# Mutational analysis of a nanobody directed at ribosomal protein bS6

The face of a β-sheet poses an awkward chemical problem, because a binder must cover nonpolar side chains while accommodating the charged groups among them. The site examined here, on the bacterial small ribosomal subunit protein bS6, was of this kind: its strands and an adjoining loop presented leucines, tyrosines and a tryptophan alongside arginines and acidic residues.

Target sequence: MTKYELTLLLPEEAEVKNIKELITILKGKIEKEDTWGKRNLAYPIKKAASAFYFHWLIDIDHGNVNELKKKLNFNEKLIRYLLLKI

Starting nanobody (VHH, 124 residues): QVQLVESGGGLVQAGGSLRLSCAASERILSLYTVGWFRQAPGKEREFVAAIIPTLGVTDYADSVKGRFTISRDNNKNTISLQMNSLKPEDTAVYYCAARNSPRPSTSPEDYAHWGQGTQVTVSS

Co-folded model of the target and the binder:
């Protein structure tokens, strides 16, 4: 119901699959997918100098957003994320 | 409204360096994307570099890769553009711009907030 911008920085493109599955389990859907490919970081984060950048428009019920954030915070492969309500 | 102010422009010989700064009326970490664009006389604004301050992600136009470095300046609440190995074709007015999305764009029309610009002139 509520739209969000979700930005993901991952060490490998293959890791995106687990996050897509998570969104599906939480009854969300990805309305638009965009990738920017491998991008340099201004400074190392989790010892990475670069990351694979994904920017999605997702639709997820507001009641599931905290669980999404909790699961993203537990994902040790995820370098950083940003979730913005639109 | 976010207000952006550029500084650091000037006249420099080819091969020289300049450092531009973009100061914001809000905290830099509250900006989602900050970009630098430039405009030479008679040309359209073109993308130079961008940073997502909260994520540390950067991007550069091919014409400036390896010569320019965009960074967030600790304790000064600014985004800086270090320009090395300057060429006469780098001559332009340089603009700082901000976008209300953590998805950078090379299109000026996607940026909602603009500074007034600072002139960079590179003499041969």
């Amino acid at each position: 119901m509520t739209k969000y911008e979700l930005t993901l920085l991952l060490p490998e493109e293959a890791e995106v699959k687990n996050i897509k599955e998570l969104i599906t389990i939480l009854k969300g859907k990805i309305e638009k997918e965009d990738t920017w490919g491998k991008r340099n970081l201004a400074y190392p984060i989790k010892k990475a100098a670069s990351a694979f950048y994904f920017h999605w428009l997702i639709d997820i019920d507001h009641g599931n957003v905290n669980e999404l954030k909790k699961k993203l915070n537990f994902n040790e492969k995820l370098i950083r994320y940003l979730l913005l309500k639109i | 409204q976010v207000q952006l102010v550029e500084s650091g422009g000037g006249l420099v010989q080819a091969g020289g360096s300049l450092r531009l700064s973009c100061a914001a009326s809000e905290r830099i970490l509250s900006l989602y994307t900050v970009g630098w664009f430039r405009q030479a006389p008679g040309k359209e604004r073109e993308f130079v570099a961008a940073i997502i301050p909260t994520l540390g992600v950067t991007d550069y136009a091919d014409s400036v890769k390896g010569r320019f470095t965009i960074s967030r300046d600790n304790n000064k609440n600014t985004i800086s553009l270090q320009m090395n190995s300057l060429k006469p074709e780098d001559t332009a007015v340089y603009y700082c711009a901000a976008r209300n999305s953590p998805r950078p764009s090379t299109s000026p029309e996607d940026y909602a907030h603009w500074g007034q610009g600072t002139q960079v002139t590179v003499s041969s």

All structures and binding effects were computed, and none was tested by experiment. Residues were numbered sequentially along each chain, not by an antibody scheme. Each design was derived from, and compared with, the best one so far, termed the incumbent.

## p.Gly56Phe

Within the binder, p.Gly56Phe did not appreciably alter predicted affinity for the target. In CDR2, phenylalanine kept the backbone hydrogen bond that glycine made with target Ala42 and added packing against Tyr43, Ile45 and Arg80. Other binder residues lost contact with target Arg80 and Leu84, possibly cancelling the gain. The starting nanobody remained the incumbent.

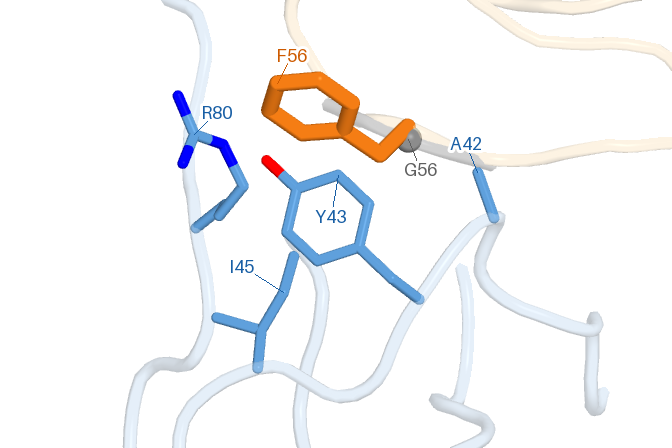
The p.Gly56Phe site, with the old residue in gray, the new side chain in orange, and target Ala42, Tyr43, Ile45 and Arg80 in blue. These views use one predicted model apiece and draw its polar contacts as dashes; some don't hold up in repeat predictions, and the text doesn't count them.

## p.Gly56Glu

Per the model, p.Gly56Glu probably impaired recognition of the target, and it was discarded. No reliable pose showed whether the bond to target Ala42 survived. A carboxylate is costly to desolvate and may have been ill suited to the neighbourhood of target Tyr43 and Ile45.

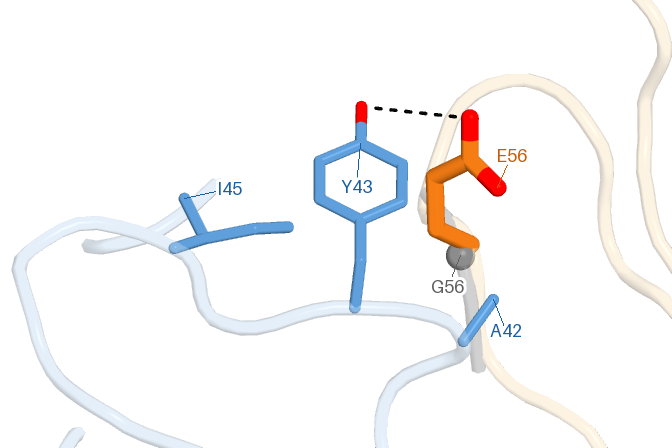
The p.Gly56Glu site with target Ala42, Tyr43 and Ile45.

## p.Thr54Val + p.Thr58Asp

Together, p.Thr54Val + p.Thr58Asp appeared to impair modelled binding, and neither was kept. In the incumbent's CDR2, the Thr54 backbone hydrogen-bonded to target Arg80, while Thr58 bonded to the backbone of target Asn40 and rested against Ala42. Aspartate may have disturbed the latter arrangement, but the pose was uncertain and the two effects were inseparable.

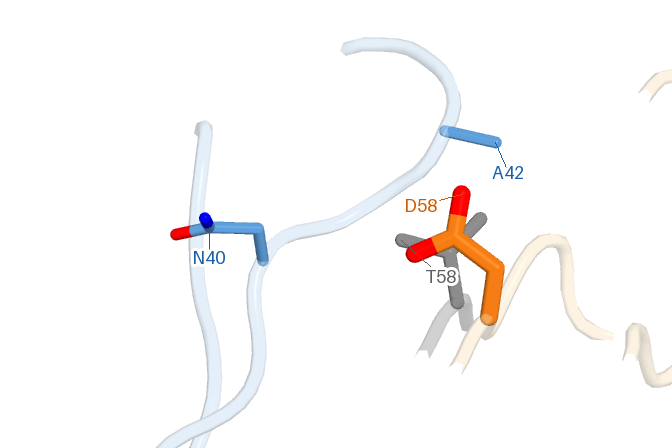
The p.Thr58Asp site with target Asn40 and Ala42.

## p.Ile51Val + p.Val57Ile

The CDR2 pair p.Ile51Val + p.Val57Ile sharply decreased predicted affinity and was rejected. Binder Ile51 had only grazed target Ala42, whereas Val57 had sat among target Leu9, Trp36, Arg39 and Tyr53. Crowding by the added methyl group was plausible, although the complex could not be modelled with confidence and position 51 may also have contributed.

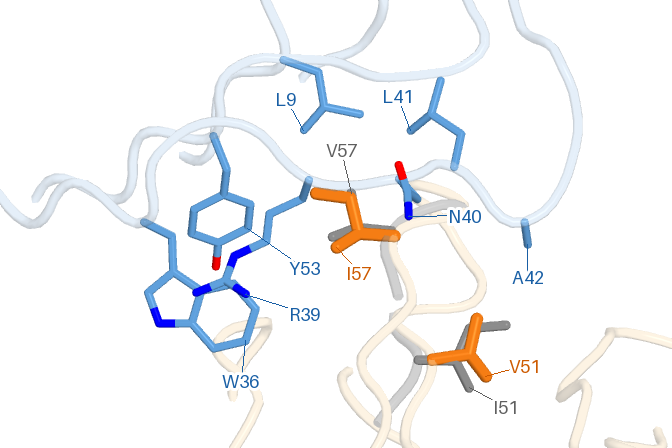
The p.Ile51Val + p.Val57Ile sites with target residues including Leu9, Trp36, Arg39, Ala42 and Tyr53.

## p.Tyr32Val + p.Thr54Leu

According to the model, p.Tyr32Val + p.Thr54Leu probably enhanced recognition, and this design became the incumbent. Val32 in CDR1 lay against target Leu84, as tyrosine had, and Leu54 preserved the backbone bond to target Arg80. Elsewhere, binder Leu55 gained contact with target Tyr81 and binder Pro102 with target Thr7, while binder Arg103 lost its packing against target Asp34. The interface may have settled differently, but neither mutation could be credited alone.

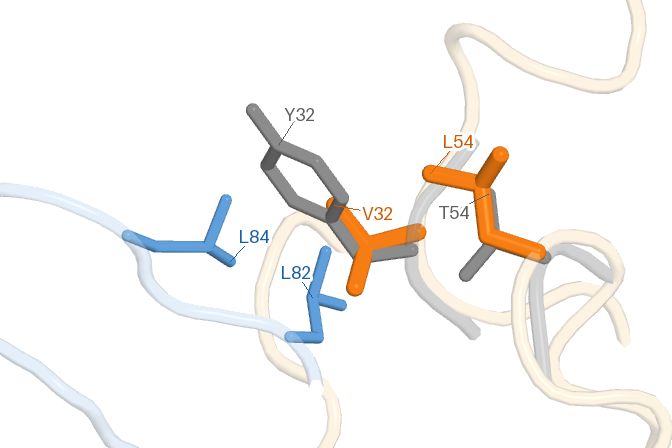
The p.Tyr32Val + p.Thr54Leu sites with target Leu82 and Leu84.

## p.Pro104Ser

The mutation p.Pro104Ser appeared to impair computed binding severely and was not retained. Pro104 in CDR3 had lain against target Trp36 and Tyr53, and the serine design yielded no dependable pose. A small, polar side chain presumably covered these aromatic rings poorly.

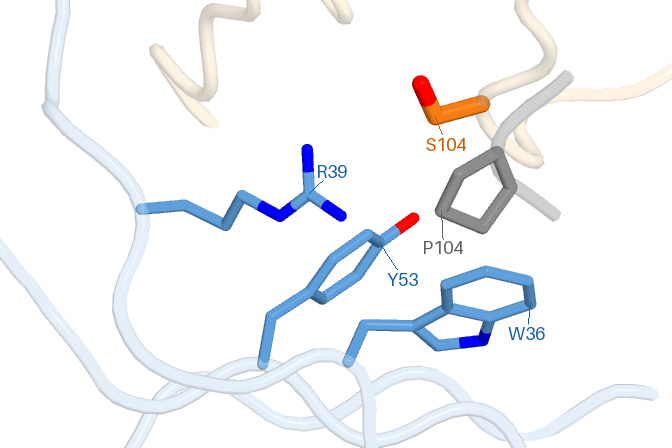
The p.Pro104Ser variant laid onto the incumbent's pose, with target Trp36, Arg39 and Tyr53.

## p.Val32Gly + p.Val57Ser

Introducing p.Val32Gly + p.Val57Ser greatly decreased expected affinity, so the incumbent stood. Binder Val32 had contacted target Leu84, and binder Val57 had contacted target Leu9, Arg39 and Tyr53. The new binding mode was unresolved, but both mutations removed nonpolar surface, and either loss could have been responsible.

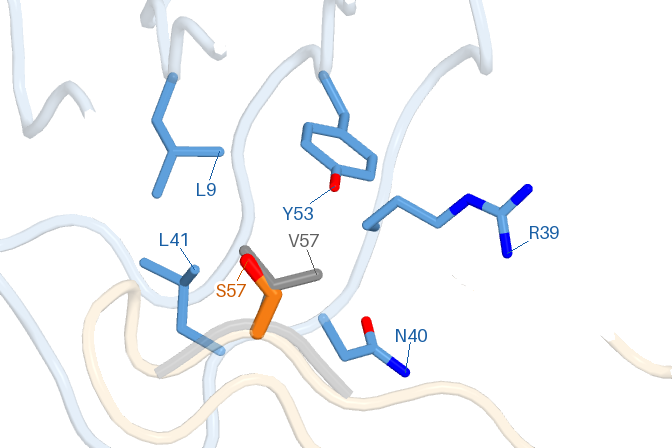
The p.Val57Ser site, superimposed on the incumbent's pose, with target Leu9, Arg39, Asn40, Leu41 and Tyr53.

## p.Leu29Ser

Per the model, p.Leu29Ser probably enhanced recognition of the target, and it was carried forward. Neither leucine nor serine at this CDR1 position made a persistent contact with bS6, so the contacts did not explain the gain.

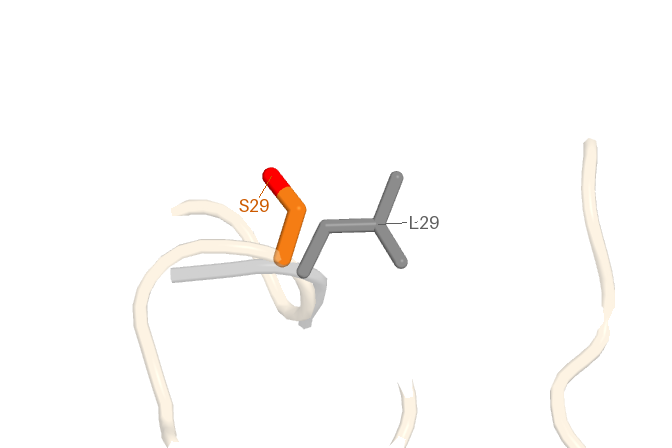
The p.Leu29Ser site, with no target residue near enough to be drawn.

## p.Ile52Val

The mutation p.Ile52Val appeared to improve modelled binding and entered the incumbent. Ile52 in CDR2 had packed against target Tyr53, whereas the shorter valine only brushed Tyr53 and Leu82. Reduced contact did not itself account for the result, though trimming this side chain may have given its neighbours room to settle.

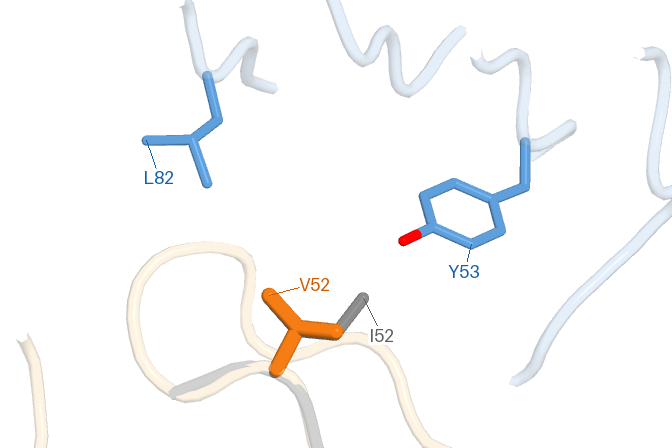
The p.Ile52Val site with target Tyr53 and Leu82.

## p.Leu55Thr + p.Ser101Asn

Within the binder, p.Leu55Thr + p.Ser101Asn greatly decreased predicted affinity, and the pair was dropped. Leu55 in CDR2 had nestled among target Thr7, Arg80, Tyr81 and Leu82, while Ser101 in CDR3 had hydrogen-bonded to target Glu5. Threonine, shorter and more polar, may have underfilled the leucine site, but no trustworthy pose emerged and the two effects were confounded.

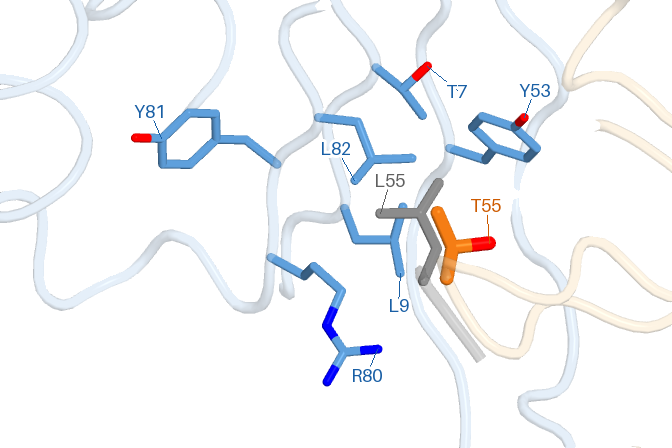
The p.Leu55Thr site with target Thr7, Leu9, Tyr53, Arg80, Tyr81 and Leu82.

## p.Leu55Tyr

The model indicated that p.Leu55Tyr probably impaired recognition severely, and leucine was retained. Its packing against target Thr7, Arg80, Tyr81 and Leu82 gave way to a poorly defined complex. A rigid ring tipped with a hydroxyl group was perhaps too long or too polar for this space.

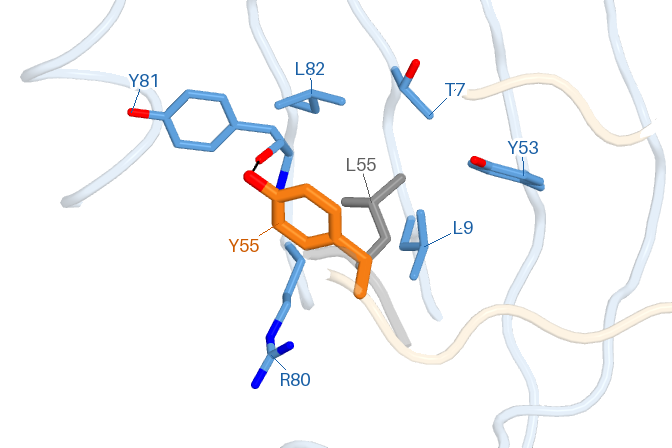
The p.Leu55Tyr site with target Thr7, Leu9, Tyr53, Arg80, Tyr81 and Leu82.

## p.Pro104Ile

The mutation p.Pro104Ile appeared to improve computed binding, giving a new incumbent. Isoleucine maintained proline's contacts with target Trp36 and Tyr53 and added a backbone hydrogen bond to Tyr53, although binder Pro102 lost contact with target His55. Unlike proline, isoleucine has a backbone NH to donate. Serine has one too, so the benefit probably also required a nonpolar side chain.

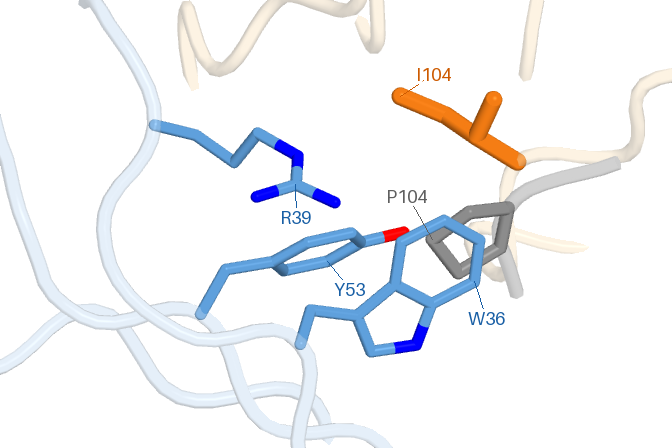
The p.Pro104Ile site with target Trp36, Arg39 and Tyr53.

## p.Leu55Phe + p.Ser101Asn

Combining p.Leu55Phe + p.Ser101Asn decreased predicted affinity, and the design was set aside. Phenylalanine kept leucine's partners and also reached target Leu9 and Tyr53, while asparagine, like serine, bonded to target Glu5. Binder Pro53 and Arg72 newly engaged target Tyr43, and binder Leu54 packed against target Arg80. However, binder Val57 lost target Leu9 and Arg39, and binder Thr58 lost its backbone pairing with target Asn40. The ring may have displaced this stretch of CDR2, although its effect was not isolated.

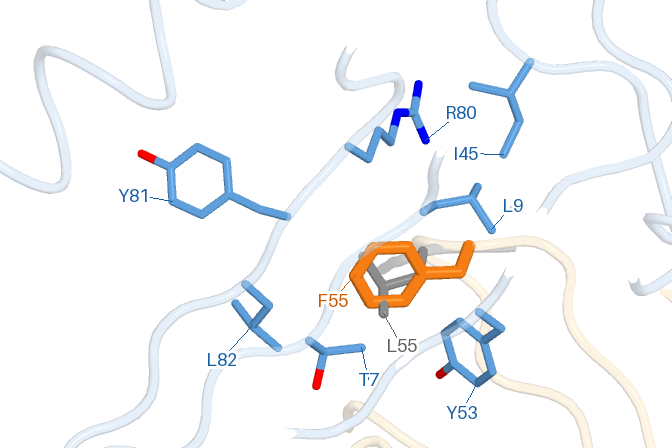
The p.Leu55Phe site with target residues including Thr7, Leu9, Tyr53 and Arg80.

## p.Leu55Trp + p.Arg103Ile

Per the model, p.Leu55Trp + p.Arg103Ile probably caused a large loss of recognition, and neither was adopted. Arg103 in CDR3 had formed a salt bridge with target Asp34 and lain against Trp36 and His55. Isoleucine could not supply that charge, and tryptophan may have overfilled the leucine site beside target Thr7 and Arg80. No credible pose was available to distinguish these explanations.

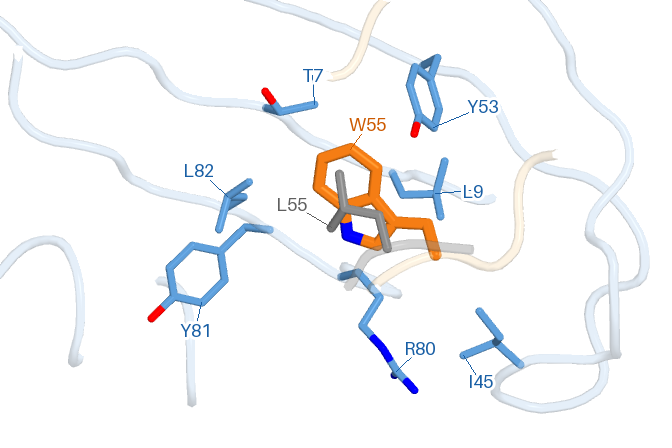
The p.Leu55Trp site with target residues including Thr7, Arg80, Tyr81 and Leu82.

## p.Asp59Asn

The mutation p.Asp59Asn appeared to impair modelled binding severely and was rejected. The salt bridge from this CDR2 position to target Arg39 became a hydrogen bond. Binder Leu54 also lost a contact with target Leu82, and binder Ile104 its backbone bond to target Tyr53. Because aspartate and asparagine are similar in size, the missing charge was the likeliest cause.

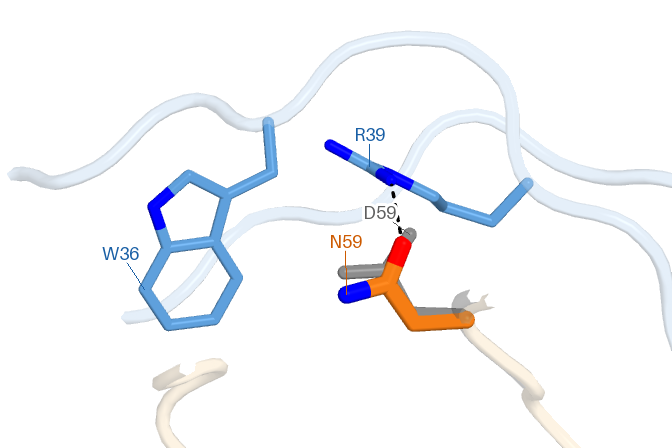
The p.Asp59Asn site with target Trp36 and Arg39.

## p.Leu54Arg

Within the binder, p.Leu54Arg left predicted affinity essentially unaltered, so the incumbent was kept. Arginine reproduced both leucine's backbone bond to target Arg80 and its contact with Leu82. Its aliphatic stem could presumably stand in for leucine.

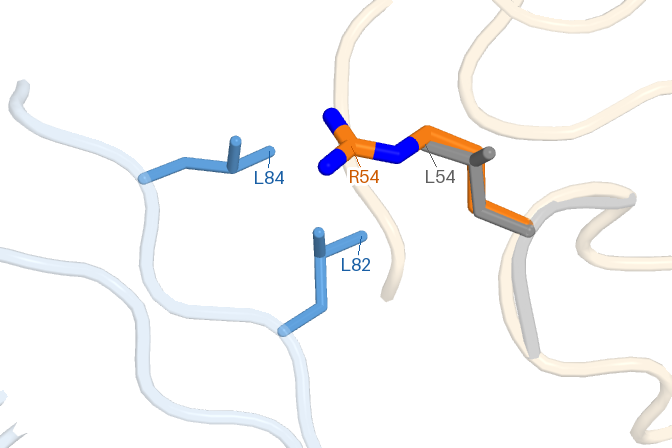
The p.Leu54Arg site with target Leu82 and Leu84.

## p.Leu54Tyr + p.Leu55Tyr

According to the model, p.Leu54Tyr + p.Leu55Tyr probably weakened recognition greatly, and both were discarded. The leucines had together engaged target Thr7, Arg80, Tyr81 and Leu82, whereas the tyrosines could not be placed reliably. Since p.Leu55Tyr alone had fared very poorly, the result said little about position 54.

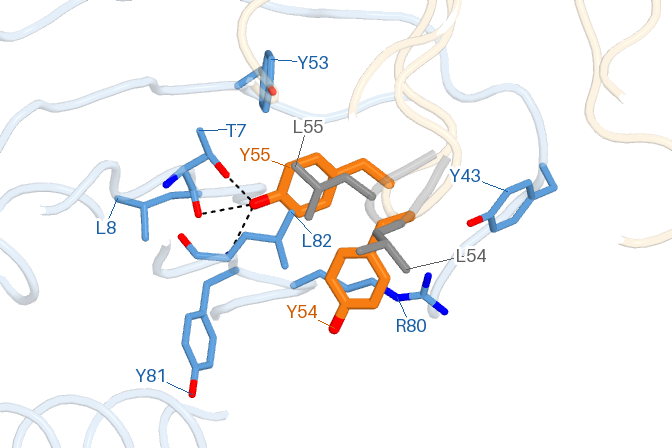
The p.Leu54Tyr + p.Leu55Tyr sites with target residues including Thr7, Arg80, Tyr81 and Leu82.

## p.Gly56Pro

The mutation p.Gly56Pro appeared to have little effect on computed binding and was not carried forward. Proline preserved glycine's backbone bond to target Ala42 and added packing against Ala42, Tyr43 and Ile45. Binder Leu55 exchanged target Tyr81 for Leu9, and binder Pro102 lost target Leu82. As with phenylalanine here, gains and losses may have balanced.

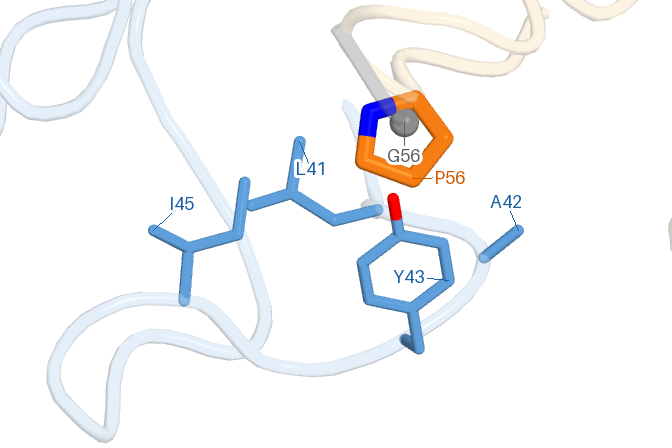
The p.Gly56Pro site with target Leu41, Ala42, Tyr43 and Ile45.

## The resulting binder and the preferences of the site

The best design carried p.Leu29Ser + p.Tyr32Val + p.Ile52Val + p.Thr54Leu + p.Pro104Ile. It was predicted to bind far better than the starting nanobody, and its interface was modelled with confidence.

Final sequence: QVQLVESGGGLVQAGGSLRLSCAASERISSLVTVGWFRQAPGKEREFVAAIVPLLGVTDYADSVKGRFTISRDNNKNTISLQMNSLKPEDTAVYYCAARNSPRISTSPEDYAHWGQGTQVTVSS

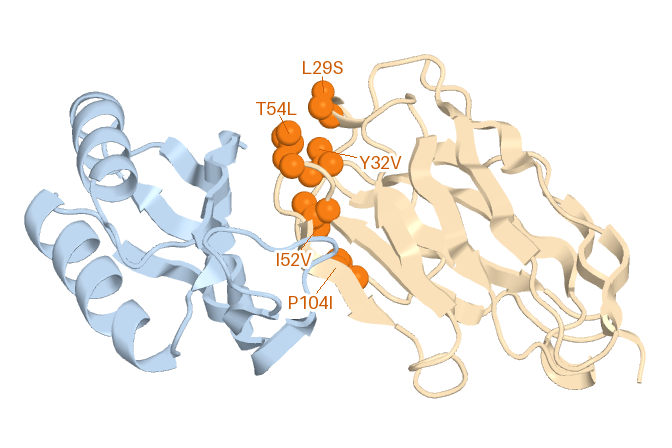
The whole final complex, with the target in pale blue, the binder in pale orange and the side chains that differ from the start as orange spheres.

The predictions favored an interface carried by binder residues 54 to 59 in CDR2 and 101 to 104 in CDR3. Backbone hydrogen bonds joined positions 54, 56 and 58 to target Arg80, Ala42 and Asn40, respectively. Aliphatic side chains of moderate size were preferred for packing: Leu55 against target Thr7 and Arg80 to Leu82, Val57 against target Leu9, Arg39 and Tyr53, and Ile104 against target Trp36 and Tyr53. Among polar contacts, the evidence was clearest for a negative charge at position 59, opposite target Arg39. The best design also paired binder Arg103 with target Asp34 and binder Ser101 with target Glu5, although positions 57, 58, 101 and 103 were never varied alone.

The predictions argued against tyrosine at binder position 55, glutamate at 56, asparagine at 59 and serine at 104 and, less directly, against the other replacements tried for Leu55 and Val57. Position 54 tolerated arginine, and position 56 phenylalanine or proline, without benefit. Overall, the models favored preserving close fit, backbone pairing and complementary charge over simply adding contacts.